Mutations in a minibinder against UDP-N-acetylglucosamine 2-epimerase

The target is UDP-N-acetylglucosamine 2-epimerase from Gammaproteobacteria.

Target sequence: MRRYLFAQKAVAPAGELPDEFILATLHRAENTDSPERLANIVNALNQLHQTLAPIVLPLHPRTRKLIAEQGLELNVHLTDPVGYFEMVWLLDHCQLVLTDSGGVQKEAF

Starting binder sequence: MRRPRVFRARPGEPPAEARERIREFAEEMEREGESVLFVYGPKGPDPPVAVAAVEENLSLLREVVRERLEAQ

Co-folded model of the target and the binder:
């Protein structure tokens, strides 16, 4: 699907968002299915959110459940997964992107 | 003592070359069993900074994010 065709349809996600925020994504199974890796990432996200800027994190319910099952507490601005148009909106309005899946490109979706 | 697990482009490095080297860095970290977080932005052509997401690097990751938030 060509990005150009969808750029004019970017849609703000439902719900209230911080005025300024870091967009975070967490997509790789290698990171979510490893307890140690997931704990390290959760700790990093909490620290950044608490000390630098609000983090907005669309997060799959499965990953939320994995975090809870480990007894971890994720203290960022969570949303349910968003669609393509909402993700384009978030990318256009965030201060930074923080992602586990981007080697070289922001267009990992 | 471990070496710092962070990747930054070098001054003057062409973005395409930096992106290839960040890919190699990420592959190395994966072979070592380490997660990596990539920091993109602020908006512009600069390649991301990549930081191994381990407890020992939290101060480094925070500084990278702070620097990127302050760069405009």
């Amino acid at each position: 699907m060509r990005r150009y065709l969808f750029a004019q349809k970017a849609v703000a996600p439902a719900g209230e968002l911080p005025d300024e925020f870091i967009l975070a994504t967490l997509h790789r199974a290698e990171n979510t299915d490893s307890p140690e890796r997931l704990a390290n990432i959760v700790n990093a996200l909490n620290q950044l959110h608490q000390t630098l800027a609000p983090i907005v994190l669309p997060l799959h319910p499965r990953t939320r459940k994995l975090i809870a099952e480990q007894g971890l507490e994720l203290n960022v601005h969570l949303t349910d997964p968003v669609g393509y148009f909402e993700m384009v909106w978030l990318l256009d309005h965030c201060q930074l992107v923080l992602t586990d899946s981007g080697g070289v490109q922001k267009e990992a979706f | 003592m471990r070496r710092p697990r962070v990747f930054r482009a070098r001054p003057g490095e062409p973005p395409a070359e930096a992106r290839e080297r960040i890919r190699e860095f990420a592959e190395e970290m994966e072979r070592e069993g380490e997660s990596v977080l990539f920091v993109y932005g602020p908006k512009g052509p600069d390649p991301p900074v990549a930081v191994a997401a381990v407890e020992e690097n939290l101060s480094l990751l925070r500084e990278v994010v702070r620097e990127r938030l302050e760069a405009q």

Every structure and binding outcome here comes from computation, not from experiment.

1. Predicted binding after R19L and F38I is worse than that of the starting sequence. The binder's F38, on its second strand, lies against target T99, D100 and G102. I38 keeps the backbone hydrogen bond to T99 but trades that packing for target V104, perhaps because a branched side chain covers this loop less well than a ring. In the binder's first helix, L19 only grazes the target, and E30 loses its salt bridge to target R37. Either mutation could be responsible, and neither is kept.

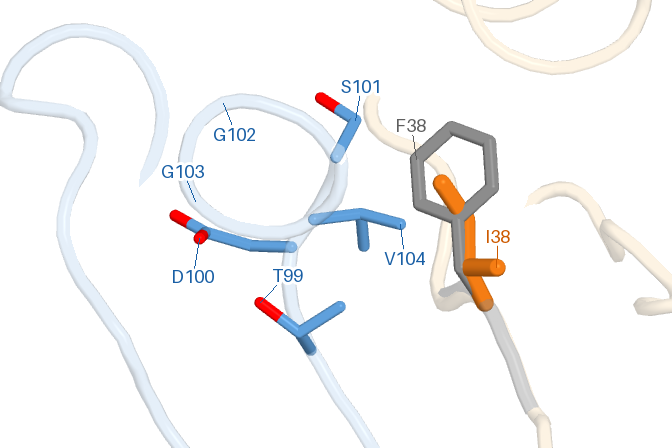
F38I is shown with the old side chain in gray, the new one in orange and target residues, including T99, D100, G102 and V104, in blue. Dashes in these pictures mark polar contacts in a single prediction; a bond that most other predictions lack is treated as absent in the text.

2. For the Y40Q and R66Y mutant, binding is predicted to stay about the same. The binder's Y40 pairs its backbone with target V97 and reaches across T99, G102, V104 and Q105. Q40 gives up that reach but keeps the pairing, which may be what matters most here. In the binder's second helix, Y66 rests on target L52 as arginine does. The parent sequence is still the starting one.

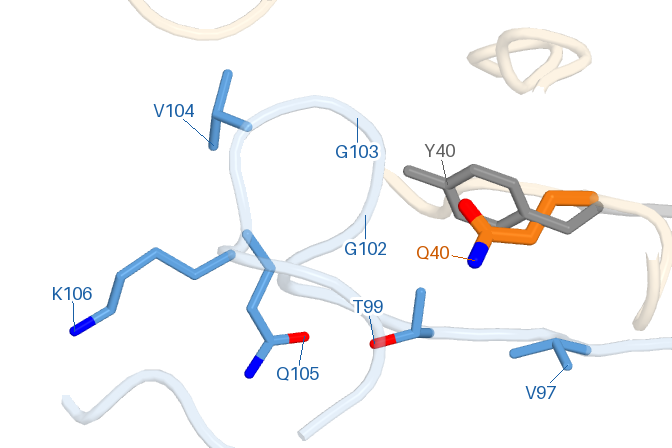
Y40Q is shown with target V97, T99 and G102 through K106.

3. Together, I22V and K43P weaken predicted binding. Proline removes the salt bridge between the binder's loop residue K43 and target D92, leaving a faint contact with target L91. In the first helix, the shorter V22 loses a marginal contact with target G103. The lost charge pair, a stiffer loop or looser helix packing could each contribute, and both mutations are dropped.

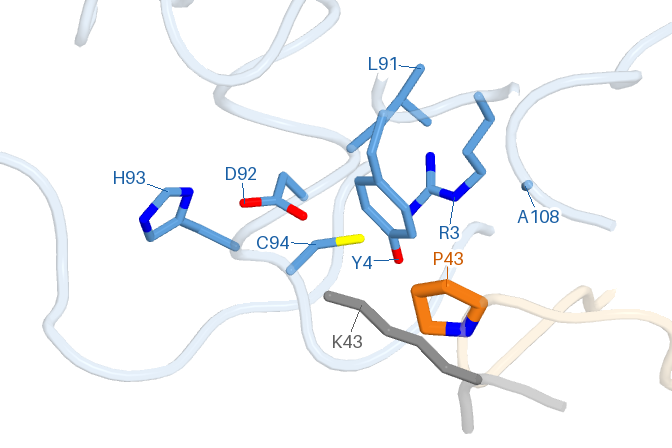
K43P is shown with target residues including L91, D92 and C94.

4. With S35A and F38Y, modelled binding is better than that of the parent sequence. In the binder's loop, A35 gives up serine's hydrogen bond to target N31 but stays against R37 and I41, where a small nonpolar group may sit more comfortably. Y38 keeps the phenylalanine's contacts and adds target S101. An unfavorable approach between binder E30 and target E30 also disappears. The gain belongs to the pair, and both mutations enter the parent sequence.

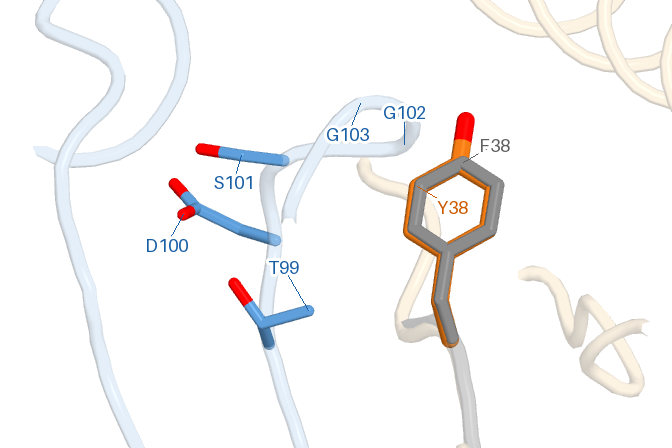
F38Y is shown beside target T99 through G103.

5. The E30D and Y40I mutant is expected to bind much as the parent sequence does. Although shorter, the binder's D30 retains the salt bridges to target R28 and R37. I40 preserves the backbone pairing with target V97, while its packing shifts from T99 and V104 to V97 and Q105. The tyrosine's hydrogen bond to target G102 thus seems dispensable. Neither mutation is carried forward.

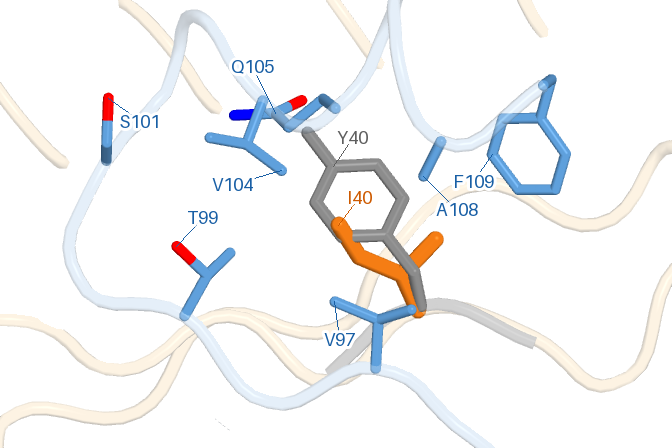
Y40I is shown with target residues including V97, T99, V104 and Q105.

6. V54E and V65P greatly weaken predicted binding. The binder's V65, in the second helix, sits against target L48 and L52. P65 touches L52 and L96 instead, while binder L61 loses target L48 and binder R66 loses target L52. Proline lacks the amide hydrogen a helix needs, so distortion of this helix is the likely cause. Binder position 54 only skims target N40 either way, though a cost from V54E cannot be excluded. The mutant is discarded.

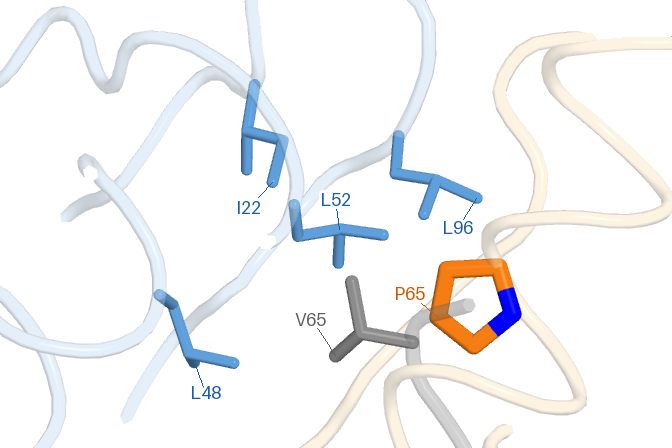
V65P is shown among target I22, L48, L52 and L96.

7. Computed binding after E30D and K43H is on par with that of the parent sequence. The binder's D30 again pairs with target R28 and R37. H43 makes no lasting contact, so it loses the lysine's hydrogen bond to the backbone of target D92 but also avoids the like charge of target K106. These effects may offset each other. The parent sequence stands.

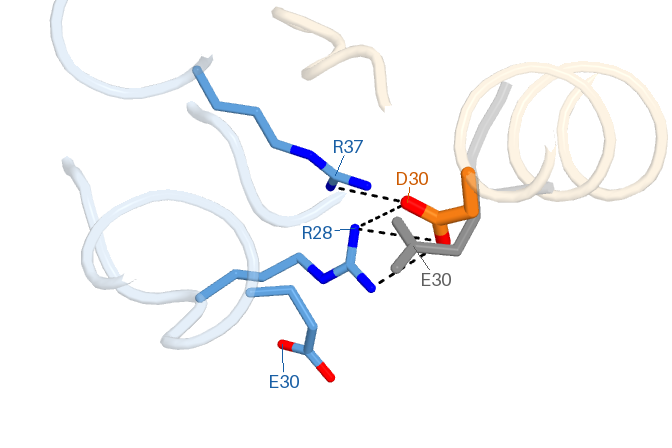
E30D is shown with target R28, E30 and R37.

8. For the A35R and Y40W mutant, binding is predicted to deteriorate. The binder's R35 loses alanine's contact with target I41 and puts a positive charge beside target R37, whose salt bridge to binder E30 disappears. Repulsion is a plausible explanation. W40 keeps its backbone pairing and reaches target L91 and F109, but its bulk could also shift the binder, so the blame cannot be assigned. Neither mutation is kept.

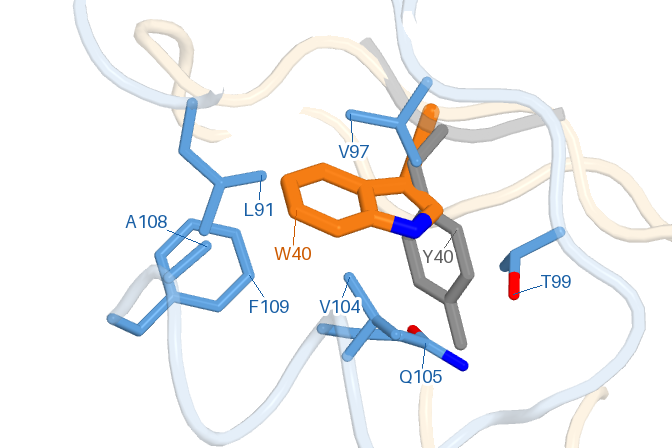
Y40W is shown with target residues including L91, V97, V104 and F109.

9. E34I and Y38F leave predicted binding essentially unchanged. Binder loop position 34 only brushes target R37, whether acidic or nonpolar. F38 matches the tyrosine's backbone bond and its packing along target T99 to G102, so the hydroxyl appears to add little. This hints that S35A matters more in mutant 4, although E34I clouds the comparison. The parent sequence keeps E34 and Y38.

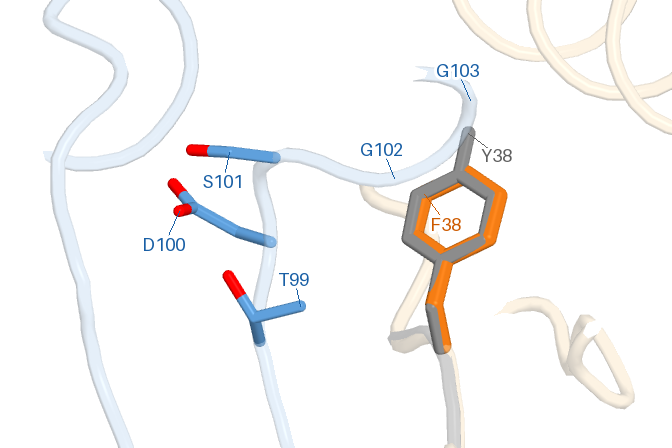
Y38F is shown beside target T99 through G103.

10. After A26Q and G44S, predicted binding is better than that of the parent sequence. Neither original residue has a stable contact with the target. Q26, in the binder's first helix, just reaches target R28, and S44, in a loop, gains a backbone hydrogen bond to target K106. Binder A35 and V39 also settle against target N31 and L96, respectively. Replacing glycine may steady the loop, but the two effects are not separated. Both mutations join the parent sequence.

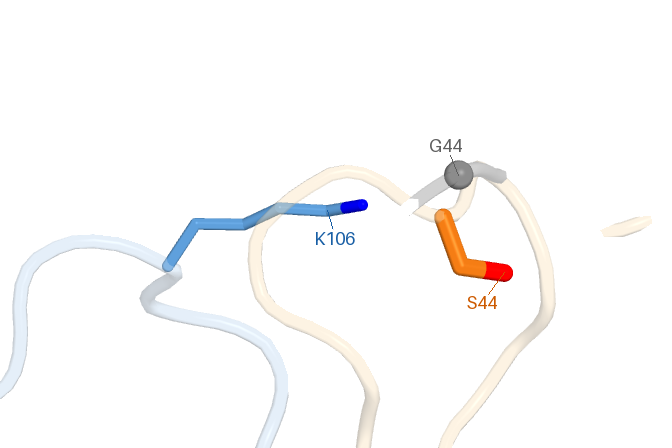
G44S is shown with target K106.

11. For the E30D and E34T mutant, modelled binding holds about level. The binder's D30 keeps its salt bridges to target R28 and R37 and adds a backbone hydrogen bond to R37, while T34 remains at the fringe of the interface. Charge seems to count for more than length at position 30. The mutations are not adopted.

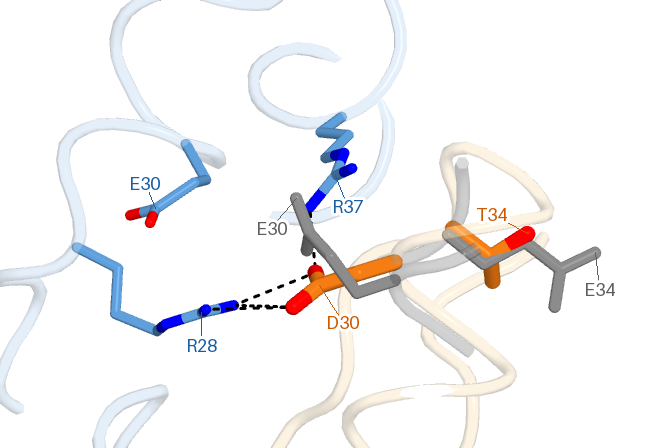
E30D and E34T are shown with target R28, E30 and R37.

12. L37Y and Y40W weaken computed binding. On the binder's second strand, L37 fits against target L98 and D100. Y37 adds target I41 and T99 and a hydrogen bond to the backbone of T25, while W40 adds target F109. Binder E30, however, loses its salt bridge to target R37, which pairs with binder E55 instead. The added contacts do not explain the decline, though larger rings may push the strand out of its preferred position. Both mutations are dropped.

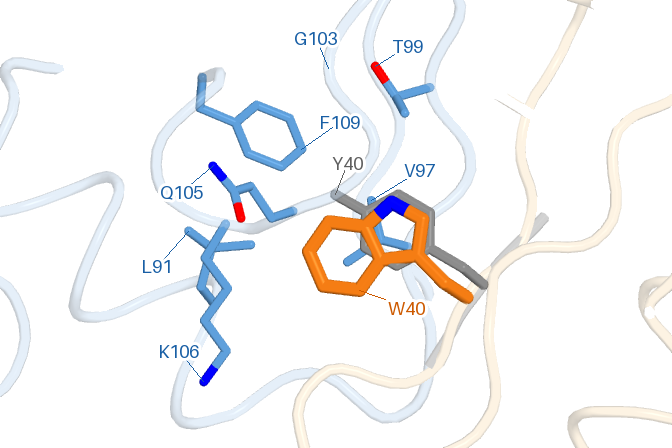
Y40W is shown with target residues including V97, K106 and F109.

13. With E30D and G41A, expected binding is comparable to that of the parent sequence. The binder's D30 holds target R28 and R37 as before. A41, just past the second strand, makes only glancing contact with target Q95 and L96, so its methyl group probably buries little surface. The parent sequence is retained.

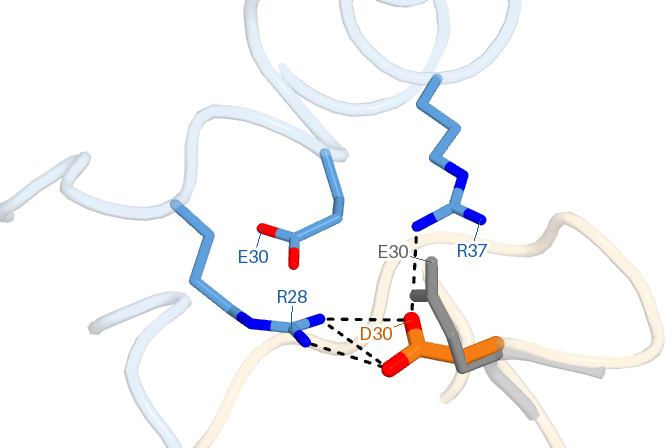
E30D is shown near target R28, E30 and R37.

14. For the E34T and Y40I mutant, binding is predicted to persist largely unchanged. The binder's T34 stays peripheral to target R37. I40 loses the tyrosine's contact with target K106 but keeps both packing and backbone pairing with V97. Binder L37 also slips off target L98, with no evident net cost. Neither mutation is carried forward.

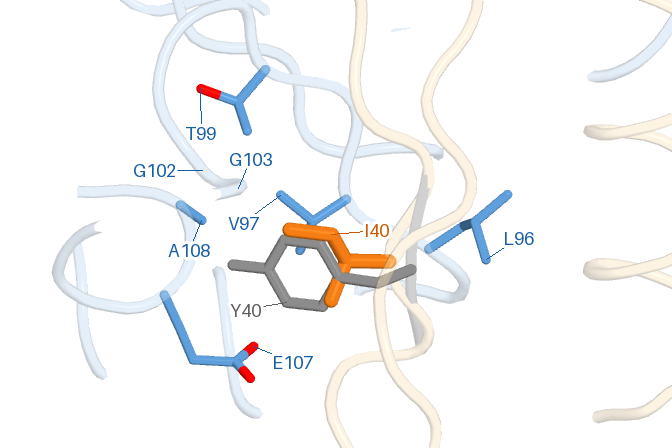
Y40I is shown with target residues including L96, V97 and T99.

15. Y40I and R68E leave modelled binding about where it is. The binder's I40 retains only its backbone bond to target V97, and nearby P42 loses its packing on target C94, L96 and V97. In the second helix, E68 lies on target L96 as arginine does, which suggests that this contact uses the side chain's carbon stem and not its charge. The parent sequence is unchanged.

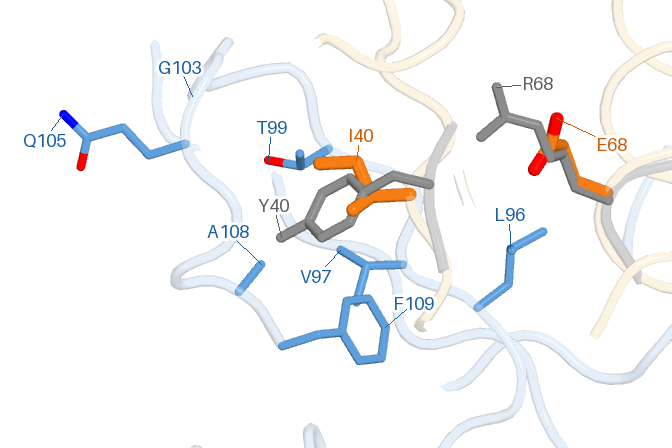
Y40I and R68E are shown with target residues including L96, V97 and T99.

16. Predicted binding after E20R and E30D is on par with that of the parent sequence. Binder position 20, in the first helix, has no persistent target contact with either charge. D30 once more bridges to target R28 and R37. Neither mutation is kept.

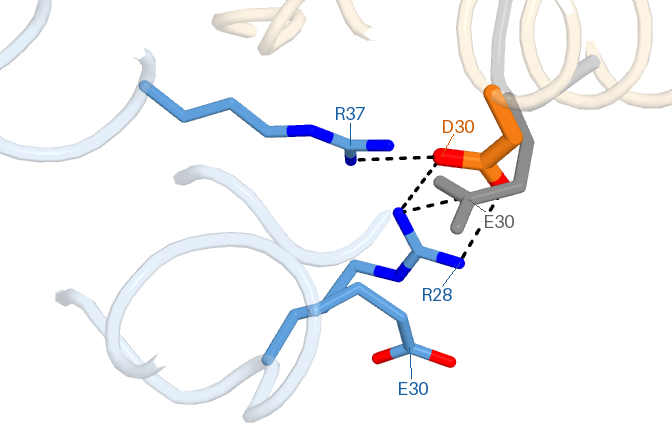
E30D is shown alongside target R28, E30 and R37.

The best design overall is mutant 10, which carries A26Q, S35A, F38Y and G44S. It is predicted to bind better than the starting sequence, and its interface is modelled with confidence.

Final binder sequence: MRRPRVFRARPGEPPAEARERIREFQEEMEREGEAVLYVYGPKSPDPPVAVAAVEENLSLLREVVRERLEAQ

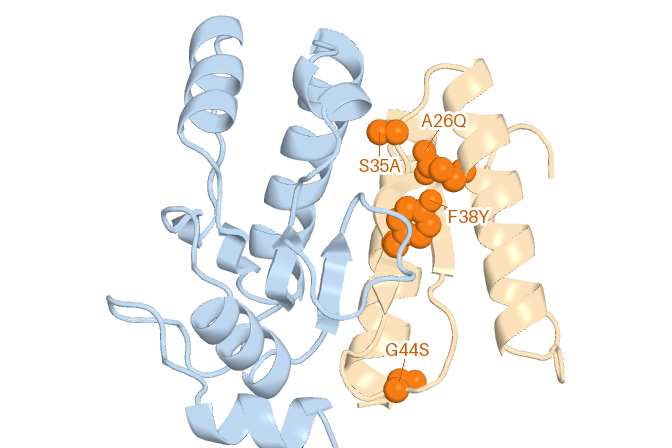
The whole final complex is shown with the target in pale blue, the binder in pale orange and the side chains that differ from the start as orange spheres.

The predictions favor a binder that pairs a strand with the target's own, through backbone bonds from binder positions 38 and 40 to target T99 and V97. Position 38 appears to prefer an aromatic ring, either tyrosine or phenylalanine. Position 40 accepts tyrosine, isoleucine or glutamine, and leucine serves at 37.

Ahead of that strand, the predictions favor an acid of either length at binder position 30, facing target R28 and R37, and a small residue such as alanine at 35. Q26 and S44 are favored as a pair. The binder's second helix should stay intact, laying nonpolar L58, L61, V65 and L69 along target A44, L48, L52 and L96. Binder positions 20, 34, 41, 66 and 68 tolerate the substitutions tried.

The predictions argue most strongly against proline in the second helix. They also disfavor proline at binder position 43, arginine at 35, isoleucine at 38, and the extra bulk of tyrosine at 37 or tryptophan at 40. Each of these warnings is inferred from paired mutations, but several of the weaker mutants share the loss of the salt bridge between binder E30 and target R37, which makes it a contact worth preserving.